Biochemist: The target is a carbonic anhydrase from Pseudomonadota, possibly just one domain of it, and the binder is a 65-residue minibinder.

Target sequence: MALERLLKGFKDFRTGYYREHHDLFEKLATEGQSPKILIIGCADARVDPGILTQTKPGDIFTVRNVAAMVPPAQFPPDTRHHGTSSAIEFAVRGLGVEHVVVLGHALCGGIGALVDGRDSIYASYDYLSTWTAIAQDVRDLAVSKLKGRSREEITRAVEQAAVLNSVSNLMGFRWIEERVAAGALALHGWWFNMTEGQLYAFNPETAVFEAVHGIKVQPTVVKGTTLSDINPDQFISAVAARKPSF

Starting binder: MSESRRKYERFEEEEEKFSEEMDNDDDDDDDDAIKDVVLLAYLRMLARIYYRAYMREIEEALDER

A model of the two together, with the target as the first chain:
């Protein structure tokens, strides 16, 4: 039943979409792909980047994993079997993408497993806990700061903070940092809420994920994004403006 | 020490101070608490970006000697 639906869908693709877009597939086959955007998304079946962005073959380069995580760059590189890091390198160095988007989402099972930690039903899995531990630091931050809050609140915080943790890890790759400094590459932290059908983008001016209502968003990291441009007084003022109770 | 290192160290100190002040919170507003975590994650990201750039400057200066 399920596999038959997949094969029927492919048959419909051949007689519909492929025939309608035959010239596109032929051009891509003969000239290769030239996407401007890499999307790093979750493997979650509810949040396919191509569907969310209504893109065609060739428009985006995509890597999907549990919780849309980017592992830290290593020195010297451990290059054995690093699928996410290989896809990032190919997109940035090989294809010359101009944007990298980390696309997190609401109700992420991998983030939920990370939040639950040793209490997770997945704690004994061979690969999952080590993989999701990429965001351990922001998980521990959220658990500490939201002590006594619901699991749902803590998970929501980690879903969004893990996006920023992954953007931080992208900057650990020398060839990404260099392209960002040259103005050739921008990094974006996005978060999709499927219960609303709403895309959020991190706005570095307000330091929150904001609903996207049009076609313009602020990148998270661009040329000139450095700590040296941040006045400690501006940091304190931004914090004070949020709540008087801190 | 260089100005870059002092700014990075001061930034981490202010982040830790802000984090401690949030722990003394009487506020029931869940959205604001989540936003504070996101803000701290963002500040950590900026500090790491700066620290990596600073460490590369040191390594390059040592290699030129």
């Amino acid at each position: 039943m399920a596999l038959e639906r997949l094969l029927k869908g492919f048959k419909d693709f051949r007689t519909g979409y492929y025939r309608e877009h035959h010239d596109l597939f032929e051009k891509l086959a003969t000239e290769g792909q030239s996407p401007k955007i890499l999307i790093i998304g979750c493997a979650d079946a509810r949040v396919d980047p191509g569907i969310l962005t209504q893109t065609k073959p060739g428009d985006i380069f995509t890597v999907r994993n549990v919780a849309a995580m980017v592992p830290p760059a290593q020195f010297p590189p451990d290059t054995r079997h690093h699928g996410t890091s290989s896809a990032i390198e190919f997109a940035v160095r090989g294809l010359g993408v101009e944007h990298v988007v980390v696309l997190g989402h609401a109700l992420c099972g991998g983030i939920g497993a990370l939040v639950d930690g040793r209490d997770s039903i997945y704690a004994s899995y061979d690969y999952l806990s080590t993989w999701t531990a990429i965001a351990q630091d922001v998980r521990d931050l959220a658990v500490s700061k939201l002590k006594g809050r619901s699991r749902e609140e803590i998970t929501r915080a980690v879903e969004q903070a893990a996006v920023l943790n992954s953007v931080s890890n992208l900057m650990g790759f020398r060839w990404i940092e260099e392209r960002v400094a040259a103005g050739a590459l921008a990094l974006h932290g996005w978060w999709f809420n499927m219960t609303e059908g709403q895309l959020y983008a991190f706005n570095p001016e307000t330091a929150v994920f904001e609903a996207v209502h049009g076609i313009k968003v602020q990148p998270t990291v661009v040329k000139g994004t450095t700590l040296s441009d941040i006045n400690p007084d501006q940091f304190i003022s931004a914090v004070a403006a949020r709540k008087p109770s801190f | 020490m260089s100005e870059s290192r002092r700014k990075y160290e001061r930034f981490e100190e202010e982040e830790e101070k802000f984090s401690e002040e949030m722990d003394n919170d009487d506020d029931d507003d869940d959205d604001d608490a989540i936003k504070d975590v996101v803000l701290l994650a963002y500040l950590r990201m900026l500090a790491r970006i700066y620290y990596r750039a600073y460490m590369r400057e040191i390594e390059e200066a040592l290699d030129e000697r």

What is the site like?

Structural biologist: It is largely helical, with hydrophobic target residues such as Leu141, Leu146, Phe202 and Phe235 alongside charged ones such as Lys145, Arg149 and Glu177. The binder meets it mainly through its second helix, with help from the first. Every residue numbered above 65 belongs to the target. All the structures and outcomes here are computed, not measured.

Biochemist: In the first round, is Ala53Arg harmful or helpful to the complex?

Structural biologist: Neither; it is predicted to be roughly neutral. Ala53, on the second helix, has no stable target partner, whereas arginine forms a salt bridge with Glu177. The binder shifts, however, and its Asp23 loses a salt bridge with Lys145, so the effects may cancel. The starting design remains the current lead.

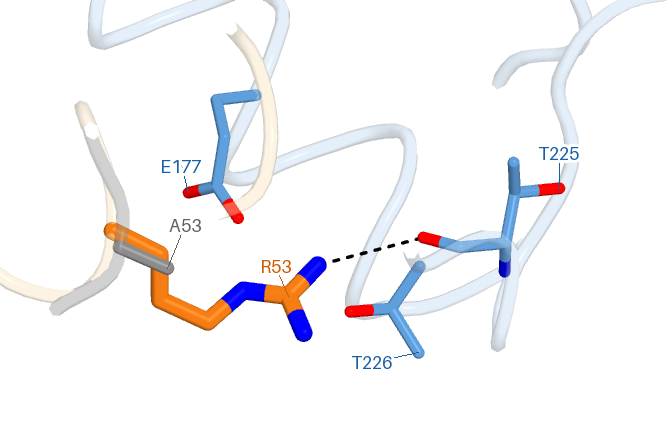
Ala53Arg, with the old side chain in gray, the new one in orange, and target Glu177, Thr225 and Thr226 in blue. Only one of the repeated predictions is pictured each time, with dashes for its possible hydrogen bonds; some don't hold up in repeat predictions, and the text doesn't count them.

Biochemist: Is Ala33Asp with Leu39Tyr bad news for binding?

Structural biologist: No, the prediction is good news. Both sit on the second helix. Ala33 only grazes Leu146 and Arg149, while aspartate rests against both and pairs its negative charge with the arginine. Tyrosine keeps the leucine's contact with Val239 and also reaches Ala207. Either mutation could be responsible, and both go forward in the current lead.

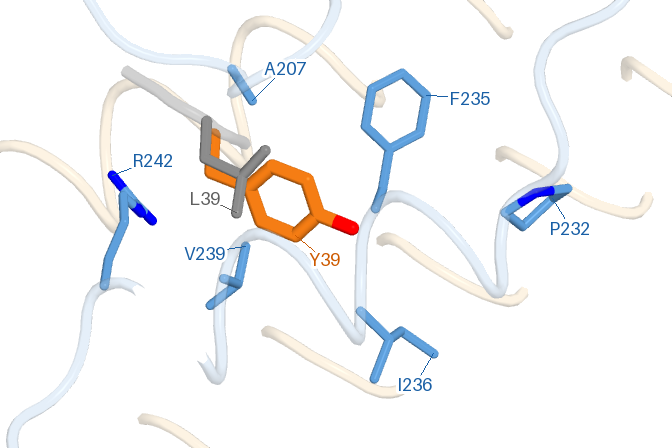
Leu39Tyr with target Ala207, Phe235, Ile236 and Val239.

Biochemist: Would you classify Glu14Tyr with Ser19His as affinity-enhancing, affinity-reducing or neutral?

Structural biologist: Affinity-reducing, as modelled. On the first helix, position 14 trades Ile236 for Ile230, and histidine gives up Ser19's hydrogen bonding to Lys145. The binder moves, and its Lys7 lets go of the target backbone at Leu227 and Ser228. Neither mutation is kept.

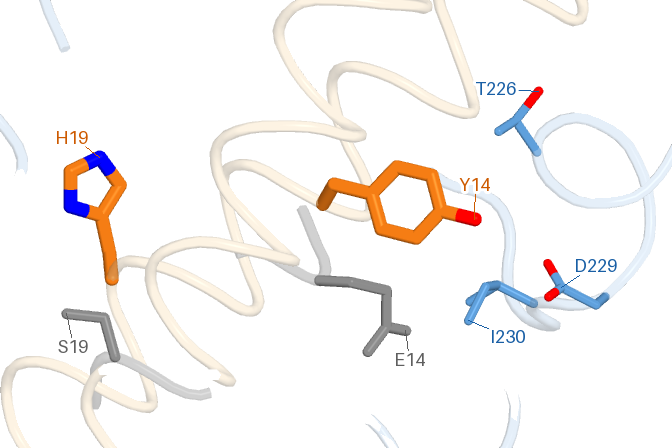
Glu14Tyr and Ser19His with target Thr226, Asp229 and Ile230, the old binder superimposed on the new pose.

Biochemist: Gain, loss or no change from Glu14Gly?

Structural biologist: A predicted loss. Glycine has no side chain to lay against Ile236, and as the binder shifts, its Phe11 leaves Pro232. Glycine's flexibility may also loosen the first helix. Glu14 stays.

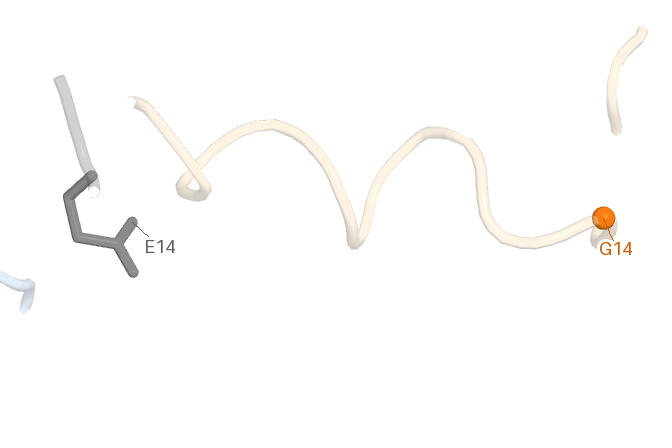
Glu14Gly, with the old binder superimposed on the new pose and no target residue near enough to draw.

Biochemist: Does Tyr39Phe help or harm the complex?

Structural biologist: It is predicted to harm it. Without the hydroxyl, the ring still meets Ala207 but no longer Val239, and binder Lys7 again loses its hydrogen bonds to the target backbone. Tyrosine seems better placed to span that patch, although no hydrogen bond from its hydroxyl is apparent. Tyr39 stays.

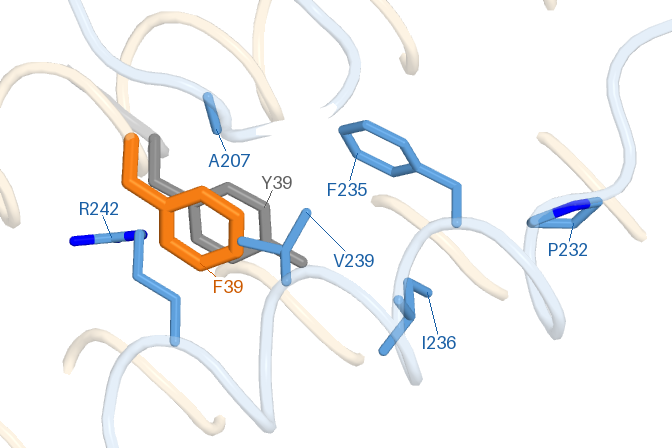
Tyr39Phe with target Ala207, Phe235, Val239 and Arg242.

Biochemist: Is Glu14Tyr with Arg56Phe bad news?

Structural biologist: Yes, very bad news for predicted binding. In a shifted pose, Tyr14 meets Pro232 and Phe235 instead of Ile236. Phe56, late in the second helix, lies against target Arg174 as the arginine did, but without the like charge. That might sound favorable, so the local contacts do not readily explain so large a drop. Both are discarded.

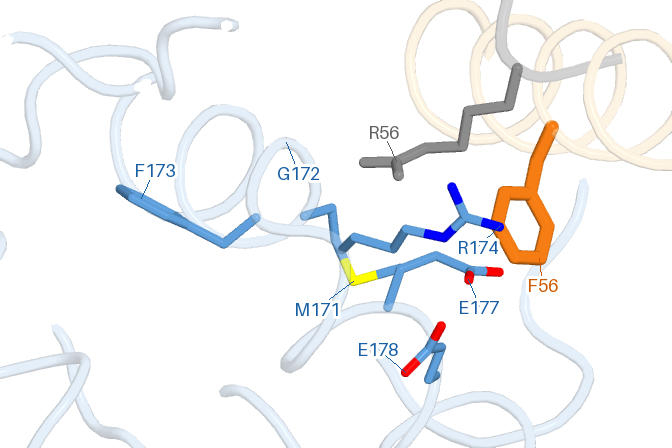
Arg56Phe with target Met171, Gly172, Arg174 and Glu177.

Biochemist: How would you classify the affinity effect of Tyr42Met with Arg44Ile?

Structural biologist: Affinity-reducing in the prediction. In the middle of the second helix, methionine keeps Phe202, Pro204 and Ala207 but misses Phe235, which the tyrosine reaches. Isoleucine cannot replace Arg44's hydrogen bond to the backbone of Asp137 and only brushes Leu141. The binder also moves. Either loss could matter, and the current lead stands.

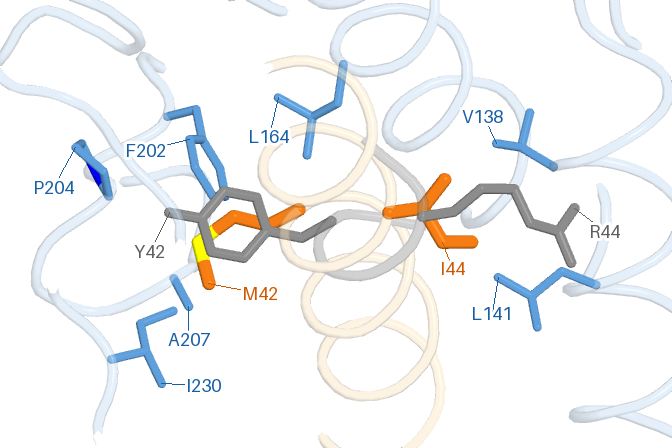
Tyr42Met and Arg44Ile with target Leu141, Phe202, Pro204 and Ala207.

Biochemist: Gain, loss or no change from Ala41Pro?

Structural biologist: A large computed loss. Ala41 sits against Ala161, and proline touches Leu164 and Asn165 as well. But proline lacks the amide hydrogen that a helix uses for backbone bonding, so it probably distorts the second helix, which would fit the altered pose. Ala41 stays.

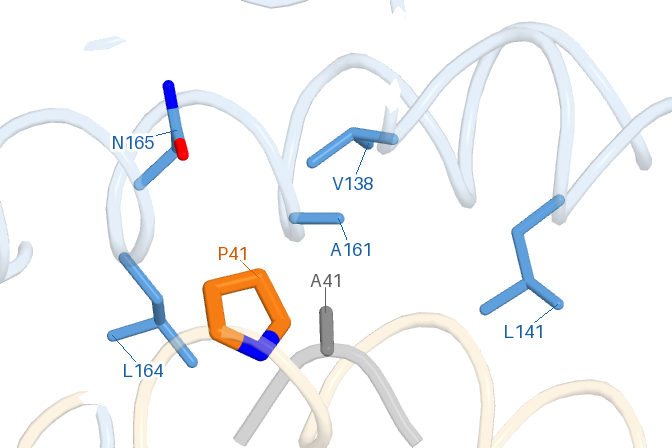
Ala41Pro with target Ala161, Leu164 and Asn165.

Biochemist: Is Val37Arg harmful or helpful?

Structural biologist: Very harmful, by prediction. Val37, on the second helix, nestles among Leu141, Ala142, Leu146 and Ala157. The arginine variant cannot be placed reliably on the target, so its contacts are unknown. A long, charged side chain presumably does not fit this hydrophobic pocket, and valine is retained.

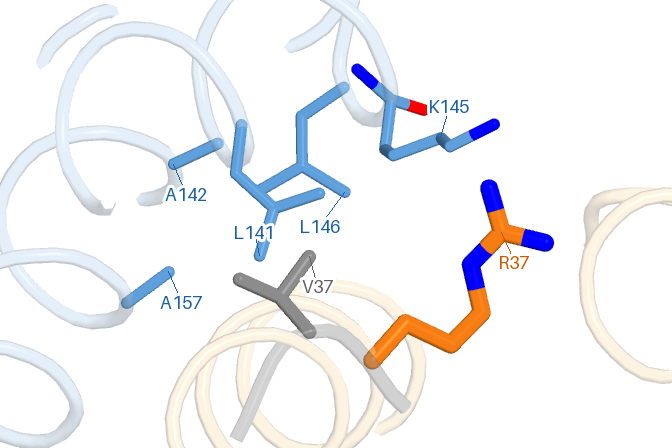
Val37Arg superimposed on the earlier design's pose, with target Leu141, Ala142, Lys145, Leu146 and Ala157.

Biochemist: Is Asp23Trp with Arg56Trp bad news for binding?

Structural biologist: Yes, it is expected to be. On the first helix, Asp23's salt bridge with Lys145 gives way to a tryptophan with no lasting contact. Trp56 spreads beyond Arg174 to Gly172 and Glu177. The lost charge pair is a plausible cause, but the two effects cannot be separated. Neither mutation goes forward.

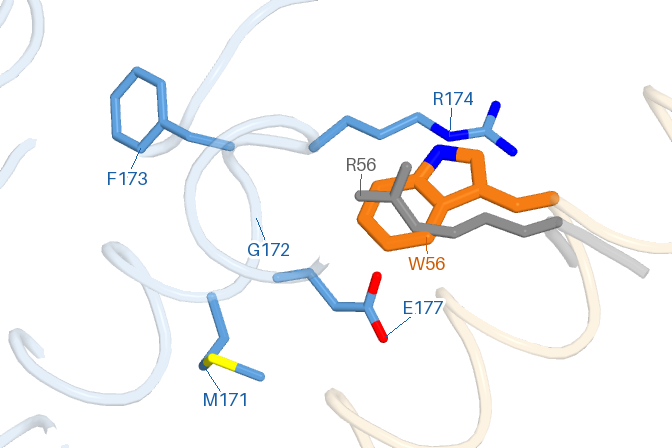
Arg56Trp with target Gly172, Arg174 and Glu177.

Biochemist: Is Asp32Glu with Val37Pro affinity-enhancing, affinity-reducing or neutral?

Structural biologist: Strongly affinity-reducing, as computed, and no dependable pose emerges. Asp32, early in the second helix, has no firm target contact in the current lead, while Val37 occupies the hydrophobic pocket. The helix-breaking proline is therefore the likelier culprit, though that is an inference. Both are dropped.

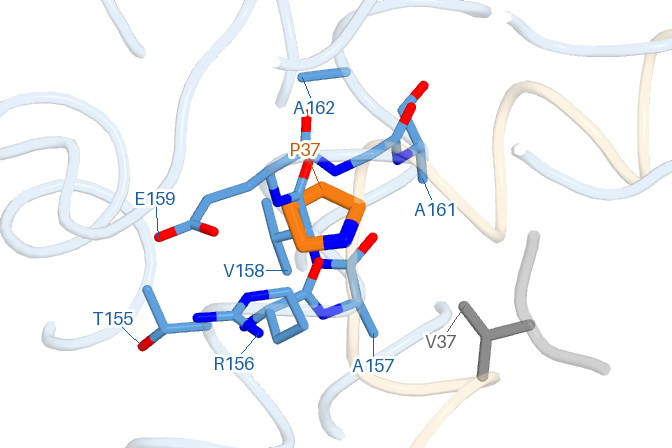
Val37Pro superimposed on the earlier design's pose, with target Arg156, Ala157, Gln160 and Ala161.

Biochemist: Gain, loss or no change from Phe11Trp with Lys17Asn?

Structural biologist: A modelled loss. On the first helix, Phe11 lies against Ile230, Pro232 and Phe235, and tryptophan holds none of them as the binder repositions. Position 17 has no consistent contact before or after. The larger ring may fit this patch poorly, and the current lead is unchanged.

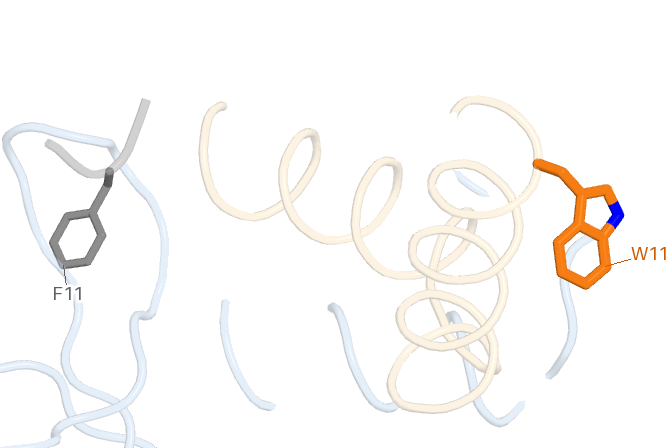
Phe11Trp, with the old binder superimposed on the new pose and no target residue near enough to draw.

Biochemist: Does Leu40Gln harm or help the complex?

Structural biologist: The prediction is that it harms it. At this second-helix position, glutamine still touches Leu141 and Lys145, but the pose changes and the binder's Lys7 and Phe11 lose contacts. A polar amide probably suits Leu141 and the hydrocarbon stem of Lys145 less well than leucine does. Leu40 stays.

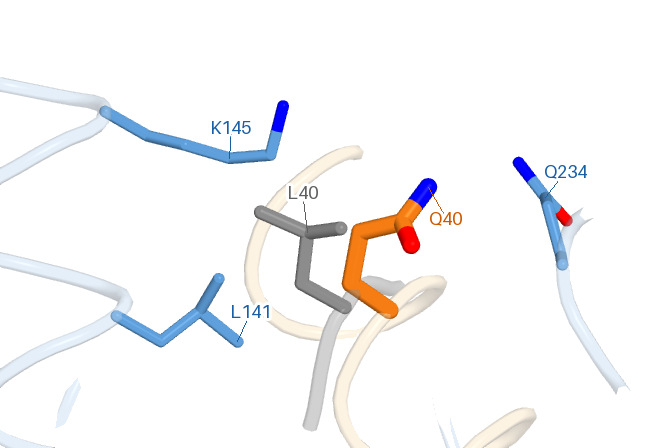
Leu40Gln with target Leu141, Lys145 and Gln234.

Biochemist: Is Glu14Met with Leu40Ala bad news?

Structural biologist: Yes, predicted binding is weaker. Methionine keeps Ile236 and adds Pro232 and Phe235, but the short alanine retains only Leu141, losing Lys145. Binder Ser19 also loses a hydrogen bond to that lysine. The looser hold on Lys145 may outweigh the added packing. Neither mutation is kept.

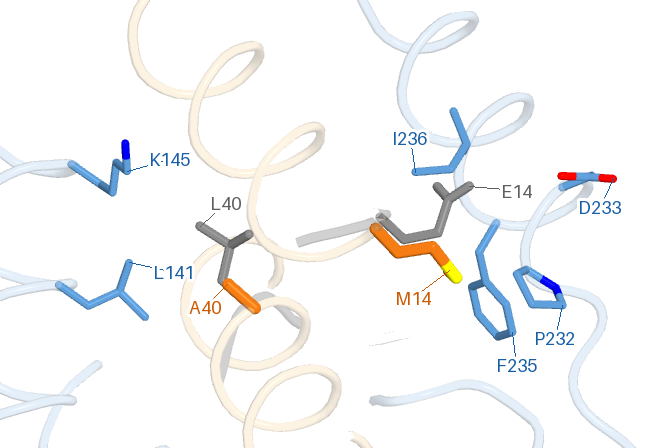
Glu14Met and Leu40Ala with target Leu141, Lys145, Pro232, Phe235 and Ile236.

Biochemist: How would you classify the affinity effect of Lys35Glu?

Structural biologist: Affinity-enhancing, in the prediction. Both side chains lean on Val208 from the second helix, so that contact does not explain it. Glutamate may better suit the nearby positive charges of target Arg242 and Lys243, though it forms no salt bridge with them. Elsewhere, binder Arg10 gains Ile236, while Tyr42 loses Ala207. The mutation joins the current lead.

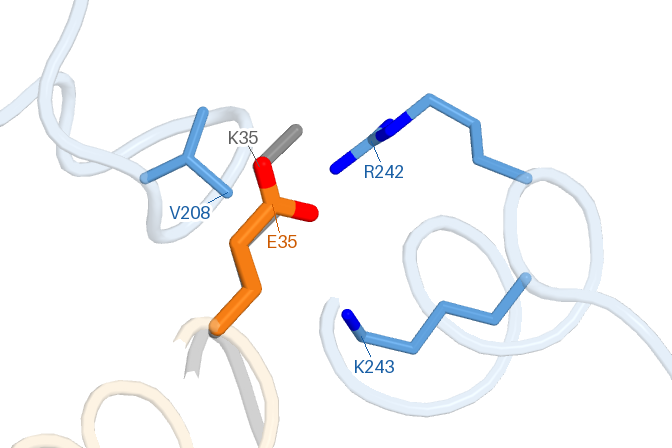
Lys35Glu with target Val208, Arg242 and Lys243.

Biochemist: Gain, loss or no change from Asp27Gly with Arg56Phe?

Structural biologist: A large predicted loss. In the current lead, Arg56 forms a salt bridge with Glu177, whereas phenylalanine only rests against Arg174. Position 27, in the binder's loop, has no regular target contact either way, though glycine could make the loop floppier. Both variants containing Phe56 fare much worse, which casts suspicion on it without isolating it. The pair is discarded.

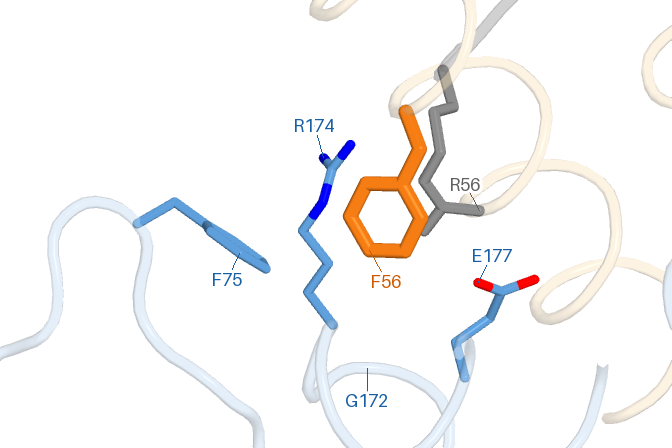
Arg56Phe with target Phe75, Gly172, Arg174 and Glu177.

Biochemist: Is Arg5Glu with Arg52Phe harmful or helpful?

Structural biologist: Very harmful, as modelled. Position 5, on the first helix, has no settled target partner in either form. On the second, Phe52 keeps Gly172 and adds Met171, but cannot make Arg52's hydrogen bond to the backbone of Ser168. The binder's Lys7 and Arg10 lose contacts too, so either mutation may contribute. Neither is kept.

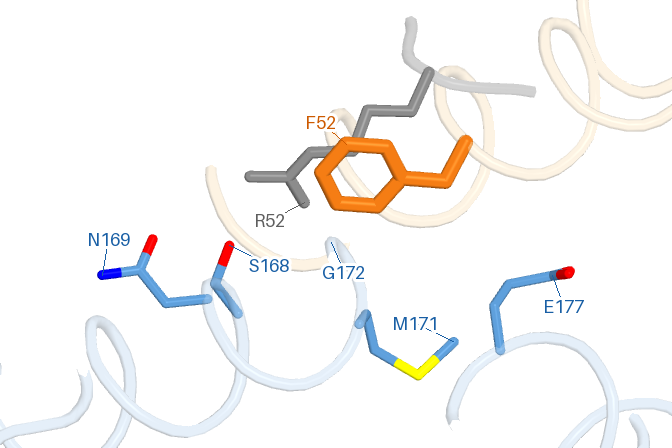
Arg52Phe with target Ser168, Asn169, Met171 and Gly172.

Biochemist: Which design is best overall?

Structural biologist: The one carrying Ala33Asp, Lys35Glu and Leu39Tyr. It is predicted to bind far better than the start, and its interface is modelled with confidence.

Its sequence: MSESRRKYERFEEEEEKFSEEMDNDDDDDDDDDIEDVVYLAYLRMLARIYYRAYMREIEEALDER

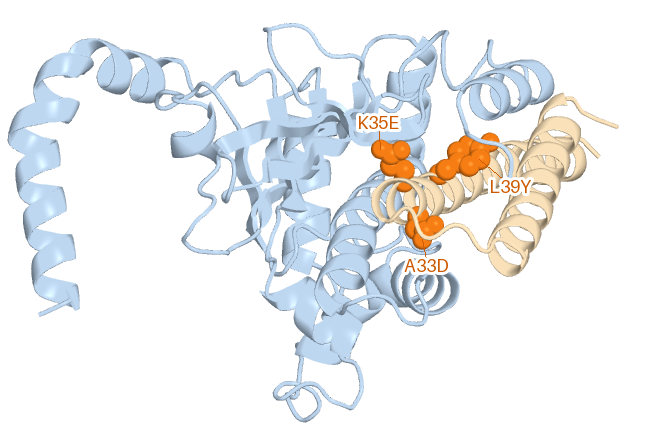
The whole final complex, with the target in pale blue, the binder in pale orange, and the Ala33Asp, Lys35Glu and Leu39Tyr side chains as orange spheres.

Biochemist: So what does this target want from a binder?

Structural biologist: The predictions favor an unbroken second helix with a well-fitted hydrophobic face: compact Val37 in the pocket by Leu146, small Ala41 against Ala161, Leu40 across Leu141 and Lys145, and tyrosine rather than phenylalanine at 39. Tyr42 and the first helix's Phe11 supply rings around Phe235, although the evidence for them comes from paired mutations. Glu14 is best left against Ile236.

Around that core, the favored design has acidic residues near the target's basic ones: Asp23 by Lys145, Asp33 by Arg149, and Glu35 near Arg242 and Lys243. It also keeps Ser19 bonded to Lys145, Arg44 and Arg52 bonded to the target backbone, and Arg56 paired with Glu177.

The predictions argue against proline in the second helix, glycine at 14, a bulky charge at 37 and a polar amide at 40. They also disfavor variants that trade those polar partners for hydrophobic side chains, even when the new residue touches more of the target.